Q: The target is a DUF2188 domain-containing protein from Rhodospirillaceae: MSRNSTNPIFWVSPHFDEWQVQTDGTDRPEALFDAKEDAVEWACRVAQHRSPGIVRVVDYHGNITSQFFFADMAGDQDRRPAA

The starting antibody Fv, numbered sequentially along each chain (HC and LC), is: VH: QVQLQESGPGLVKPSETLSLTCTVSGGSISSSNYQWGWIRQPPGKGLEWIGSILLGTITNYNPSLKSRVTISVDTSKNQFSLKMNSMTAADTAVYYCARIGQEVDDDNPDAVSQWFDYWGQGTLVTVSS VL: QSALTQPPSVSGAPGQRVAISCTGSSANIGAGNYVHWYQQLPRTAPKLLIYGNSKRPSGVPDRFSGSQSGTSASLVITGLQPEDEADYFCQSYDNSLSGPVFGTGTKVTVL

This is the structural model for those sequences.
Amino acid sequence: MSRNSTNPIFWVSPHFDEWQVQTDGTDRPEALFDAKEDAVEWACRVAQHRSPGIVRVVDYHGNITSQFFFADMAGDQDRRPAA
Amino acid sequence: QVQLQESGPGLVKPSETLSLTCTVSGGSISSSNYQWGWIRQPPGKGLEWIGSILLGTITNYNPSLKSRVTISVDTSKNQFSLKMNSMTAADTAVYYCARIGQEVDDDNPDAVSQWFDYWGQGTLVTVSS
Amino acid sequence: QSALTQPPSVSGAPGQRVAISCTGSSANIGAGNYVHWYQQLPRTAPKLLIYGNSKRPSGVPDRFSGSQSGTSASLVITGLQPEDEADYFCQSYDNSLSGPVFGTGTKVTVL
Repeated sequence: MSRNSTNPIFWVSPHFDEWQVQTDGTDRPEALFDAKEDAVEWACRVAQHRSPGIVRVVDYHGNITSQFFFADMAGDQDRRPAA
Repeated sequence: QVQLQESGPGLVKPSETLSLTCTVSGGSISSSNYQWGWIRQPPGKGLEWIGSILLGTITNYNPSLKSRVTISVDTSKNQFSLKMNSMTAADTAVYYCARIGQEVDDDNPDAVSQWFDYWGQGTLVTVSS
Repeated sequence: QSALTQPPSVSGAPGQRVAISCTGSSANIGAGNYVHWYQQLPRTAPKLLIYGNSKRPSGVPDRFSGSQSGTSASLVITGLQPEDEADYFCQSYDNSLSGPVFGTGTKVTVL
């Protein structure tokens, strides 16, 4: 249950030898990556495009080690150019 | 342990582009645990966040400066850089680079706790006509 | 643009208590975002003094304490010492900026 947040949460967590990105409240990952940093980067871009959104990163012990918040920008602002 | 050092010119002409580099030692700029930011302070005045970068690619800019700011990373040199276009006298300030740390509130995902735990010494940039 | 409001200056004699307020809005402190404090000695970079509203990094004396309530925060210095003469800045996260916001700064003078 994600009753503790009004924003969508994207979970980055280990899955065997890989890292998965999964939207809170779903039972399937949206993407899988070999490297943690690639999973985090992908999740952050998704959260930024779908703003507002939160990315939470979980270690092998189940601890949340990092969080990144992407706020809904006030008004209808121009899309930021692709990185 | 972690040290940050700004480098770049101290004098910039009006309308030209400021280019500063921050060299990081004692830690990796590629870590997903930290963001890296630029802050400025006009002489005798307060602190203004300019922008931040995560993982060398995810940028976040102060909306008041966004149209003229670019932050980038050179992972091979463990450096991140600031470019600011169209400089004016109002941009005269000490420019700092800093590491951004965080603490996660497990029970309240909407709450943000992010701070600047290591700062460079600062470099004065004067915009003079 | 938006800033957290602090008094421009406060003063106290050695050994006394001073308090510095930091007033925000519903977009930052009032949204539940945490408050951090920095000490800036003359001609130096800011140094983290308090984080997470009330926590002290290693090496910061316990005479510095922080608190938060509603849309505001407070830094208290007890047992004021001459070396505490500095500028102090609060900082939080502002949801409308999608980023950090600093306070206007307070100069502490030791009489």

A: Every structure and outcome here is a prediction, with no measured affinity behind it.

Q: In the first round, would HC Tyr61Ile with HC Asp106Ser be preferred over the starting design, our reference?

A: No, neither is predicted to bind better, so the reference stays. In CDR-H2, neither residue at HC 61 touches the target steadily. In CDR-H3, HC Asp106 only grazes target Ile64, whereas serine hydrogen-bonds to its backbone, but the pose shifts and there is no net gain.

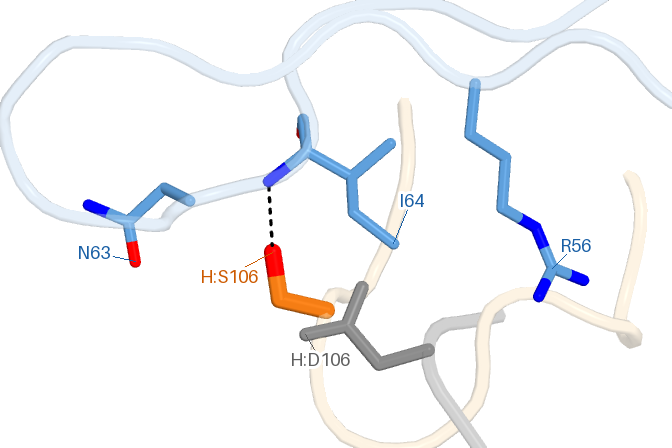
HC Asp106Ser near target Arg56, Asn63 and Ile64, with the old side chain gray, the new one orange and the target blue. These views use one predicted model apiece and draw its polar contacts as dashes; the text follows the consensus of the predictions, so the two can differ.

Q: Where does HC Ser30Asp with HC Thr57Val fall: stronger binder, weaker binder or no change?

A: No predicted change. Either residue at HC 30, in CDR-H1, just brushes Glu37 on the target's helix. In CDR-H2, valine lacks the threonine's hydrogen bond to target Glu41 but packs against both Glu41 and Arg45, which may compensate.

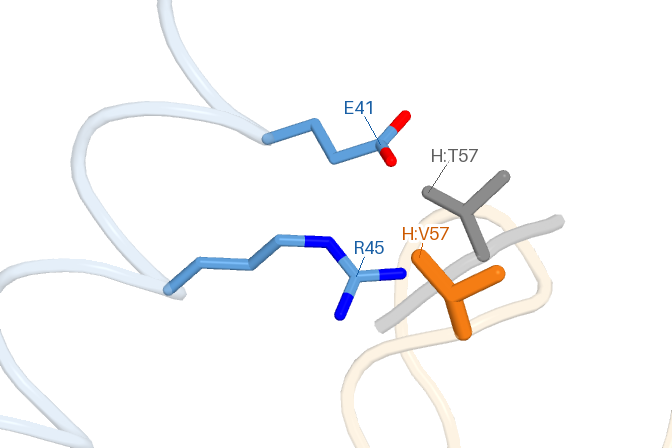
HC Thr57Val beside target Glu41 and Arg45.

Q: Is HC Gly56Ser with HC Pro109Ile a downgrade?

A: No, a predicted upgrade, and it becomes the reference. HC Gly56 has no steady contact, while serine hydrogen-bonds to target Glu41. In CDR-H3, isoleucine keeps the proline's packing against target Arg56 and its backbone bond to Gln67. The new bond is a plausible cause, though neither replacement is tested alone.

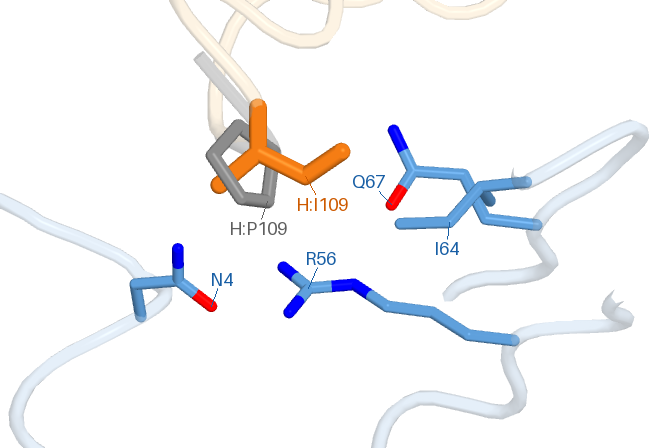
HC Pro109Ile near target Asn4, Arg56, Ile64 and Gln67, with the old binder laid onto the new pose.

Q: Would HC Leu55Tyr with HC Val104Gln be preferred?

A: No, the reference is predicted to bind far better. HC Leu55 normally rests on the target helix at Glu37, Val40 and Glu41, and HC Val104 on Ile64, Ser66 and Gln67. The variant has no reliable pose, so its contacts are unknown. A bulkier ring and a polar amide may unsettle these two patches.

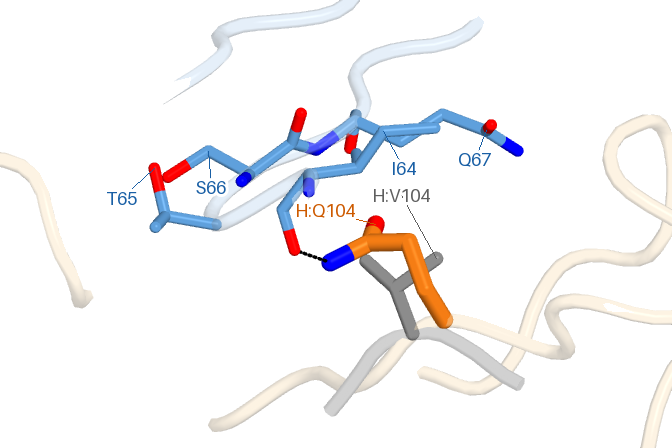
HC Val104Gln with target Ile64, Thr65, Ser66 and Gln67.

Q: How would you sort HC Leu55Ile with LC Ser98Arg?

A: As a much weaker predicted binder. Isoleucine meets the same helix residues as leucine, and in CDR-L3 arginine lies against target Ala71 and Met73, where serine only skims Ala71. However, the pose shifts and HC Ser56 loses its bond to Glu41. Either isoleucine's earlier branching or arginine's bulk could be responsible.

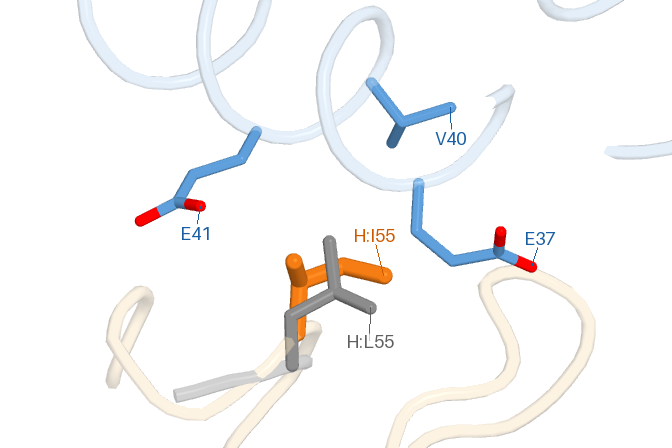
HC Leu55Ile against target Glu37, Val40 and Glu41.

Q: Should HC Leu54Glu with HC Leu55Ile count as a downgrade?

A: Yes, a large predicted one, with no dependable pose. In the reference, HC Leu54 packs against Phe68 on the target's strand while HC Leu55 covers the helix. A carboxylate probably suits that aromatic surface poorly, although the isoleucine may share the blame.

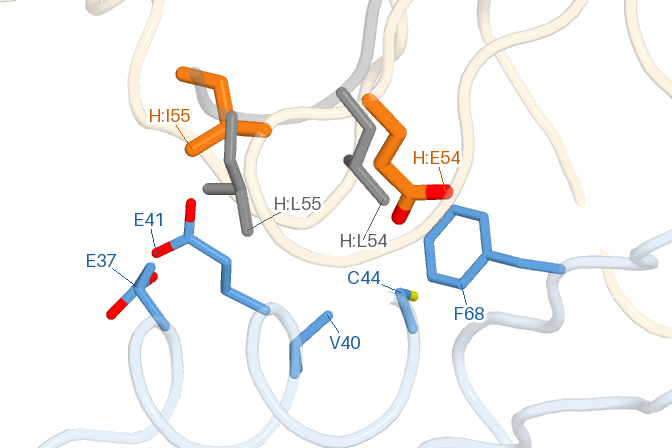
HC Leu55Ile and Leu54Glu near target Glu37, Val40, Glu41, Cys44 and Phe68, with the variant laid onto the earlier design's pose.

Q: Would HC Ile58Val with LC Ser98Asn be preferred?

A: Yes, it is predicted to bind better and becomes the reference. The smaller valine retains the isoleucine's contacts with target Cys44, Arg45 and Phe70 and adds Glu41. LC Asn98 rests against Ala71, which serine hardly reaches. HC Asp110 gains a salt bridge to target Arg56, and HC Ser56 now bonds to Glu41 through its backbone instead of its side chain. The interface may simply seat better.

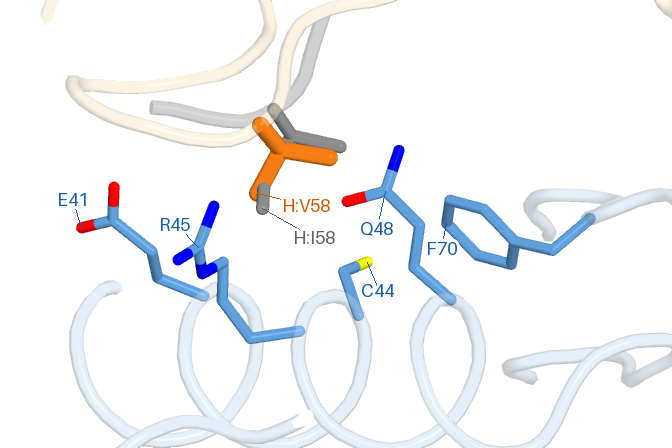
HC Ile58Val among target Glu41, Cys44, Arg45, Gln48 and Phe70.

Q: Is HC Leu55Gly with HC Val104Ile stronger, weaker or unchanged?

A: Weaker, in the prediction. Glycine gives up the leucine's packing on the helix and scarcely touches target Glu41. HC Ile104 adds Thr65 to the valine's contacts, HC Leu54 reaches Cys44, and HC Ser56 recovers its side-chain bond to Glu41. These gains apparently cannot make up for the missing leucine.

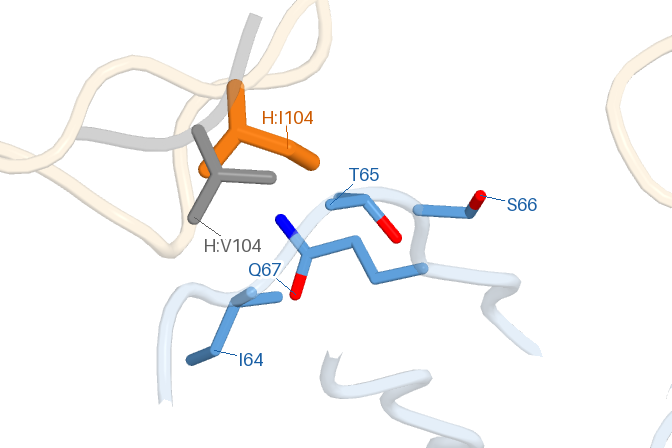
HC Val104Ile beside target Ile64, Thr65, Ser66 and Gln67.

Q: Is HC Ser31Asn with HC Leu55Ala a step down?

A: Yes, a predicted downgrade. In CDR-H1, asparagine loses the serine's faint contact with target Glu37. Alanine still meets Val40 and Glu41 but misses Glu37. HC Asn33 gains a bond to Lys36 and HC Leu54 reaches Cys44, yet the backbone bonds from HC Ser56 and Thr57 to Glu41 disappear, as does the Arg56 salt bridge. Leucine may help hold its loop in position.

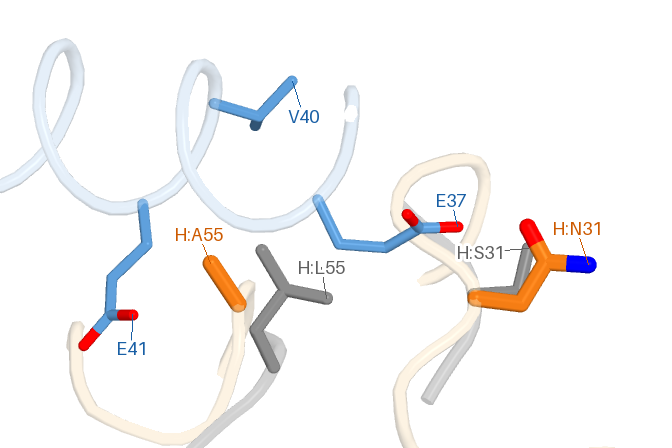
HC Leu55Ala and Ser31Asn near target Glu37, Val40 and Glu41.

Q: Would HC Leu55Tyr with HC Ser56Tyr be favored?

A: No, the reference is expected to bind far better. HC Tyr55 touches the same residues as leucine, and HC Tyr56 keeps the backbone bond to target Glu41 and packs against it, while HC Thr57 stops doing so. Two adjacent rings may crowd the loop, but these contacts hardly explain so large a drop.

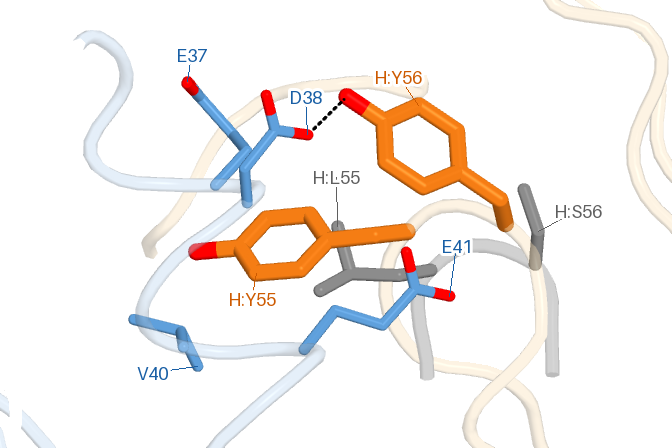
HC Leu55Tyr and Ser56Tyr near target Glu37, Asp38, Val40 and Glu41.

Q: Which bin takes HC Leu54Ile with HC Thr57Tyr?

A: Weaker predicted binder. Isoleucine still touches target Phe68, and HC Asp110 picks up Ser5. Tyrosine keeps the threonine's packing on Glu41 and Arg45 and its backbone bond, but loses the side-chain bond to Glu41. Since the earlier valine variant does without that bond at no net cost, tyrosine's bulk or isoleucine's shape may matter more.

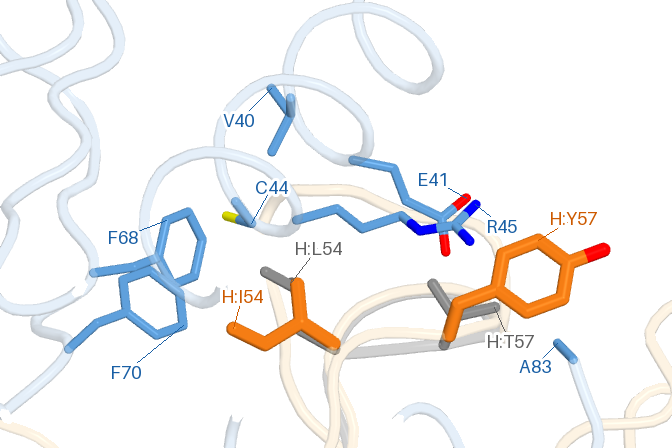
HC Thr57Tyr and Leu54Ile with target Val40, Glu41, Cys44, Arg45, Phe68, Phe70 and Ala83.

Q: Should HC Ser30Arg with HC Asp110Asn be considered a downgrade?

A: No, a predicted upgrade and the new reference. Where serine just brushes target Glu37, arginine packs against it and forms salt bridges with Asp38 and Glu41. HC Asn110 trades the salt bridge with target Arg56 for a hydrogen bond. Positive charge beside the acidic helix is the likeliest benefit, though the two replacements are not separated.

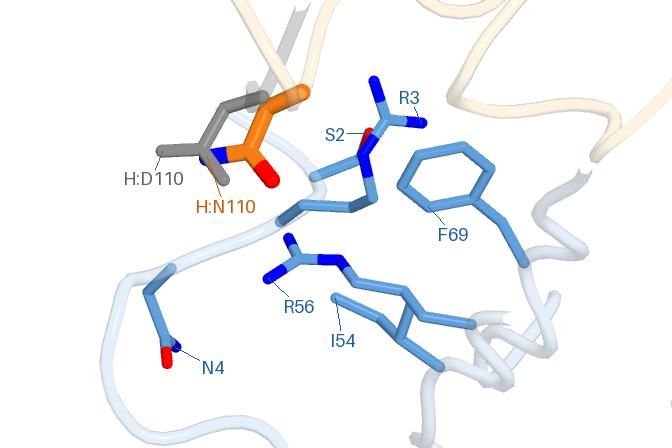
HC Asp110Asn with target Ser2, Arg3, Asn4, Ile54, Arg56 and Phe69.

Q: Would HC Ile109Val with LC Asn95Lys be preferred?

A: No, neither has a predicted edge, so the reference stays. Valine still packs against target Arg56 but loses the backbone bond to Gln67. In CDR-L3, lysine loses the asparagine's bond to target Arg3 and finds no steady partner. Both bonds seem dispensable here.

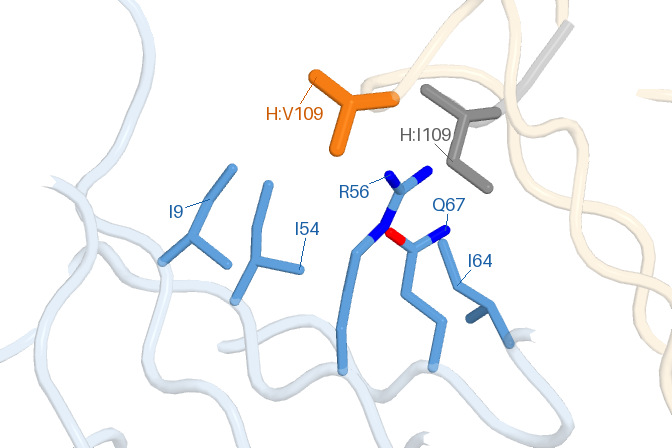
HC Ile109Val near target Ile9, Ile54, Arg56, Ile64 and Gln67.

Q: Where does HC Ser32Leu with HC Asn110Ile belong?

A: Among the much weaker predicted binders. In CDR-H1, leucine extends the serine's contact with target Val40 to Lys36 and Glu37. Isoleucine cannot hydrogen-bond to Arg56 as asparagine does, and only grazes Arg3, Asn4 and Phe69. Packing is also lost between HC Arg30 and Glu37, HC Gln35 and Phe68, and HC Gln102 and Ser66, suggesting a wider disturbance.

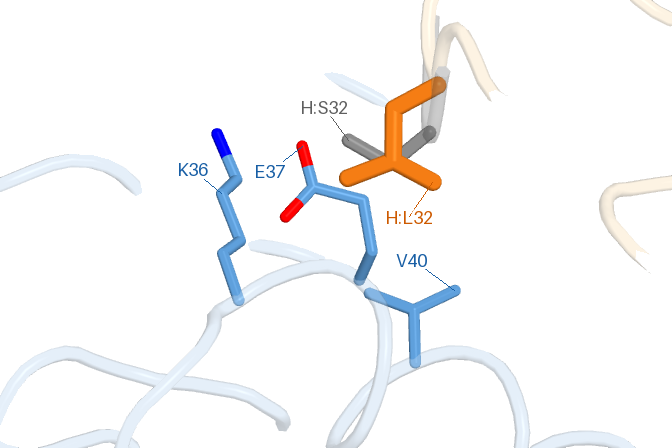
HC Ser32Leu against target Lys36, Glu37 and Val40.

Q: Is HC Val58Trp with HC Tyr61Ala a downgrade?

A: Yes, a large one in the prediction. Tryptophan keeps target Cys44 and Phe70, leaves Glu41, and reaches Arg45, Gln48, Arg79 and Pro81. Alanine loses the tyrosine's light touch on Arg79. New bonds form to Arg79 and Ala82, but HC Ser56, Thr57 and Thr59 lose their backbone bonds to Glu41 and Gln48. The large ring probably pries CDR-H2 from the helix.

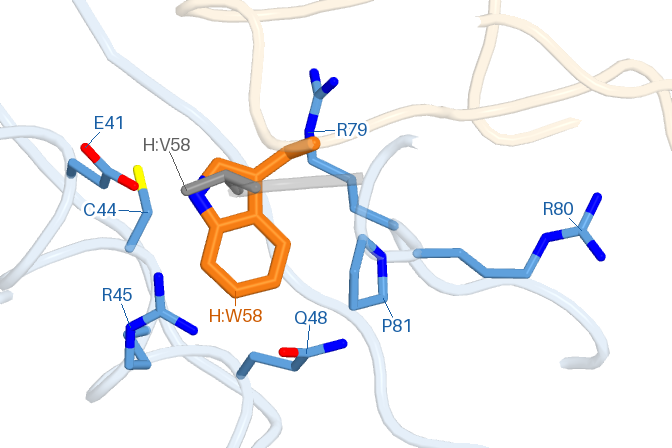
HC Val58Trp among target Glu41, Cys44, Arg45, Gln48, Arg79, Arg80 and Pro81.

Q: Which design is best overall?

A: The round twelve reference, predicted to bind far better than the start, with a confidently modelled interface. It carries HC Ser30Arg, Gly56Ser, Ile58Val, Pro109Ile and Asp110Asn, plus LC Ser98Asn: VH: QVQLQESGPGLVKPSETLSLTCTVSGGSIRSSNYQWGWIRQPPGKGLEWIGSILLSTVTNYNPSLKSRVTISVDTSKNQFSLKMNSMTAADTAVYYCARIGQEVDDDNINAVSQWFDYWGQGTLVTVSS VL: QSALTQPPSVSGAPGQRVAISCTGSSANIGAGNYVHWYQQLPRTAPKLLIYGNSKRPSGVPDRFSGSQSGTSASLVITGLQPEDEADYFCQSYDNSLNGPVFGTGTKVTVL

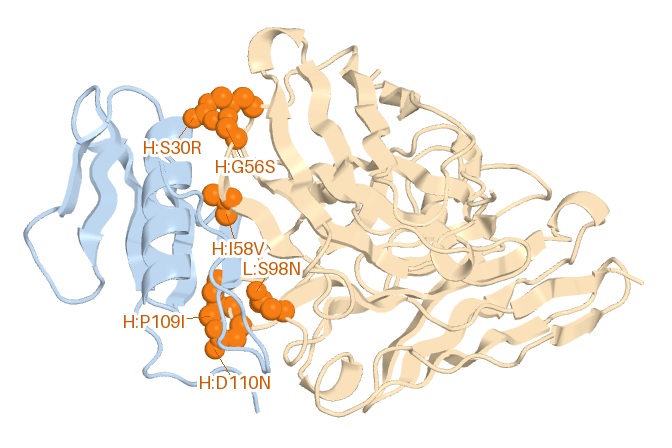
The final complex, with the target pale blue, the binder pale orange and side chains that differ from the start as orange spheres.

Q: What does this target want from a binder?

A: The predictions favor a close fit of CDR-H2 against the target's helix and neighboring phenylalanines: leucines at HC 54 and 55, small polar residues at HC 56 and 57 bonding to Glu41, and a compact valine at HC 58 against Cys44 and Phe70. They also favor arginine at HC 30, facing the acidic Glu37, Asp38 and Glu41.

Along the target's strands, the favored design has compact hydrophobic residues at HC 104 and 109 and a hydrogen-bonding partner for Arg56 at HC 110, while LC Asn98 meets Phe69, Ala71 and Met73.

Replacements always come in pairs, so individual roles remain inferences. Still, the predictions argue against replacing HC Leu55, charge at HC 54, aromatic rings at HC 55 to 58, and larger hydrophobic residues at HC 32 and 110 together. Extra contacts seem to count for little when they disturb the fit already in place.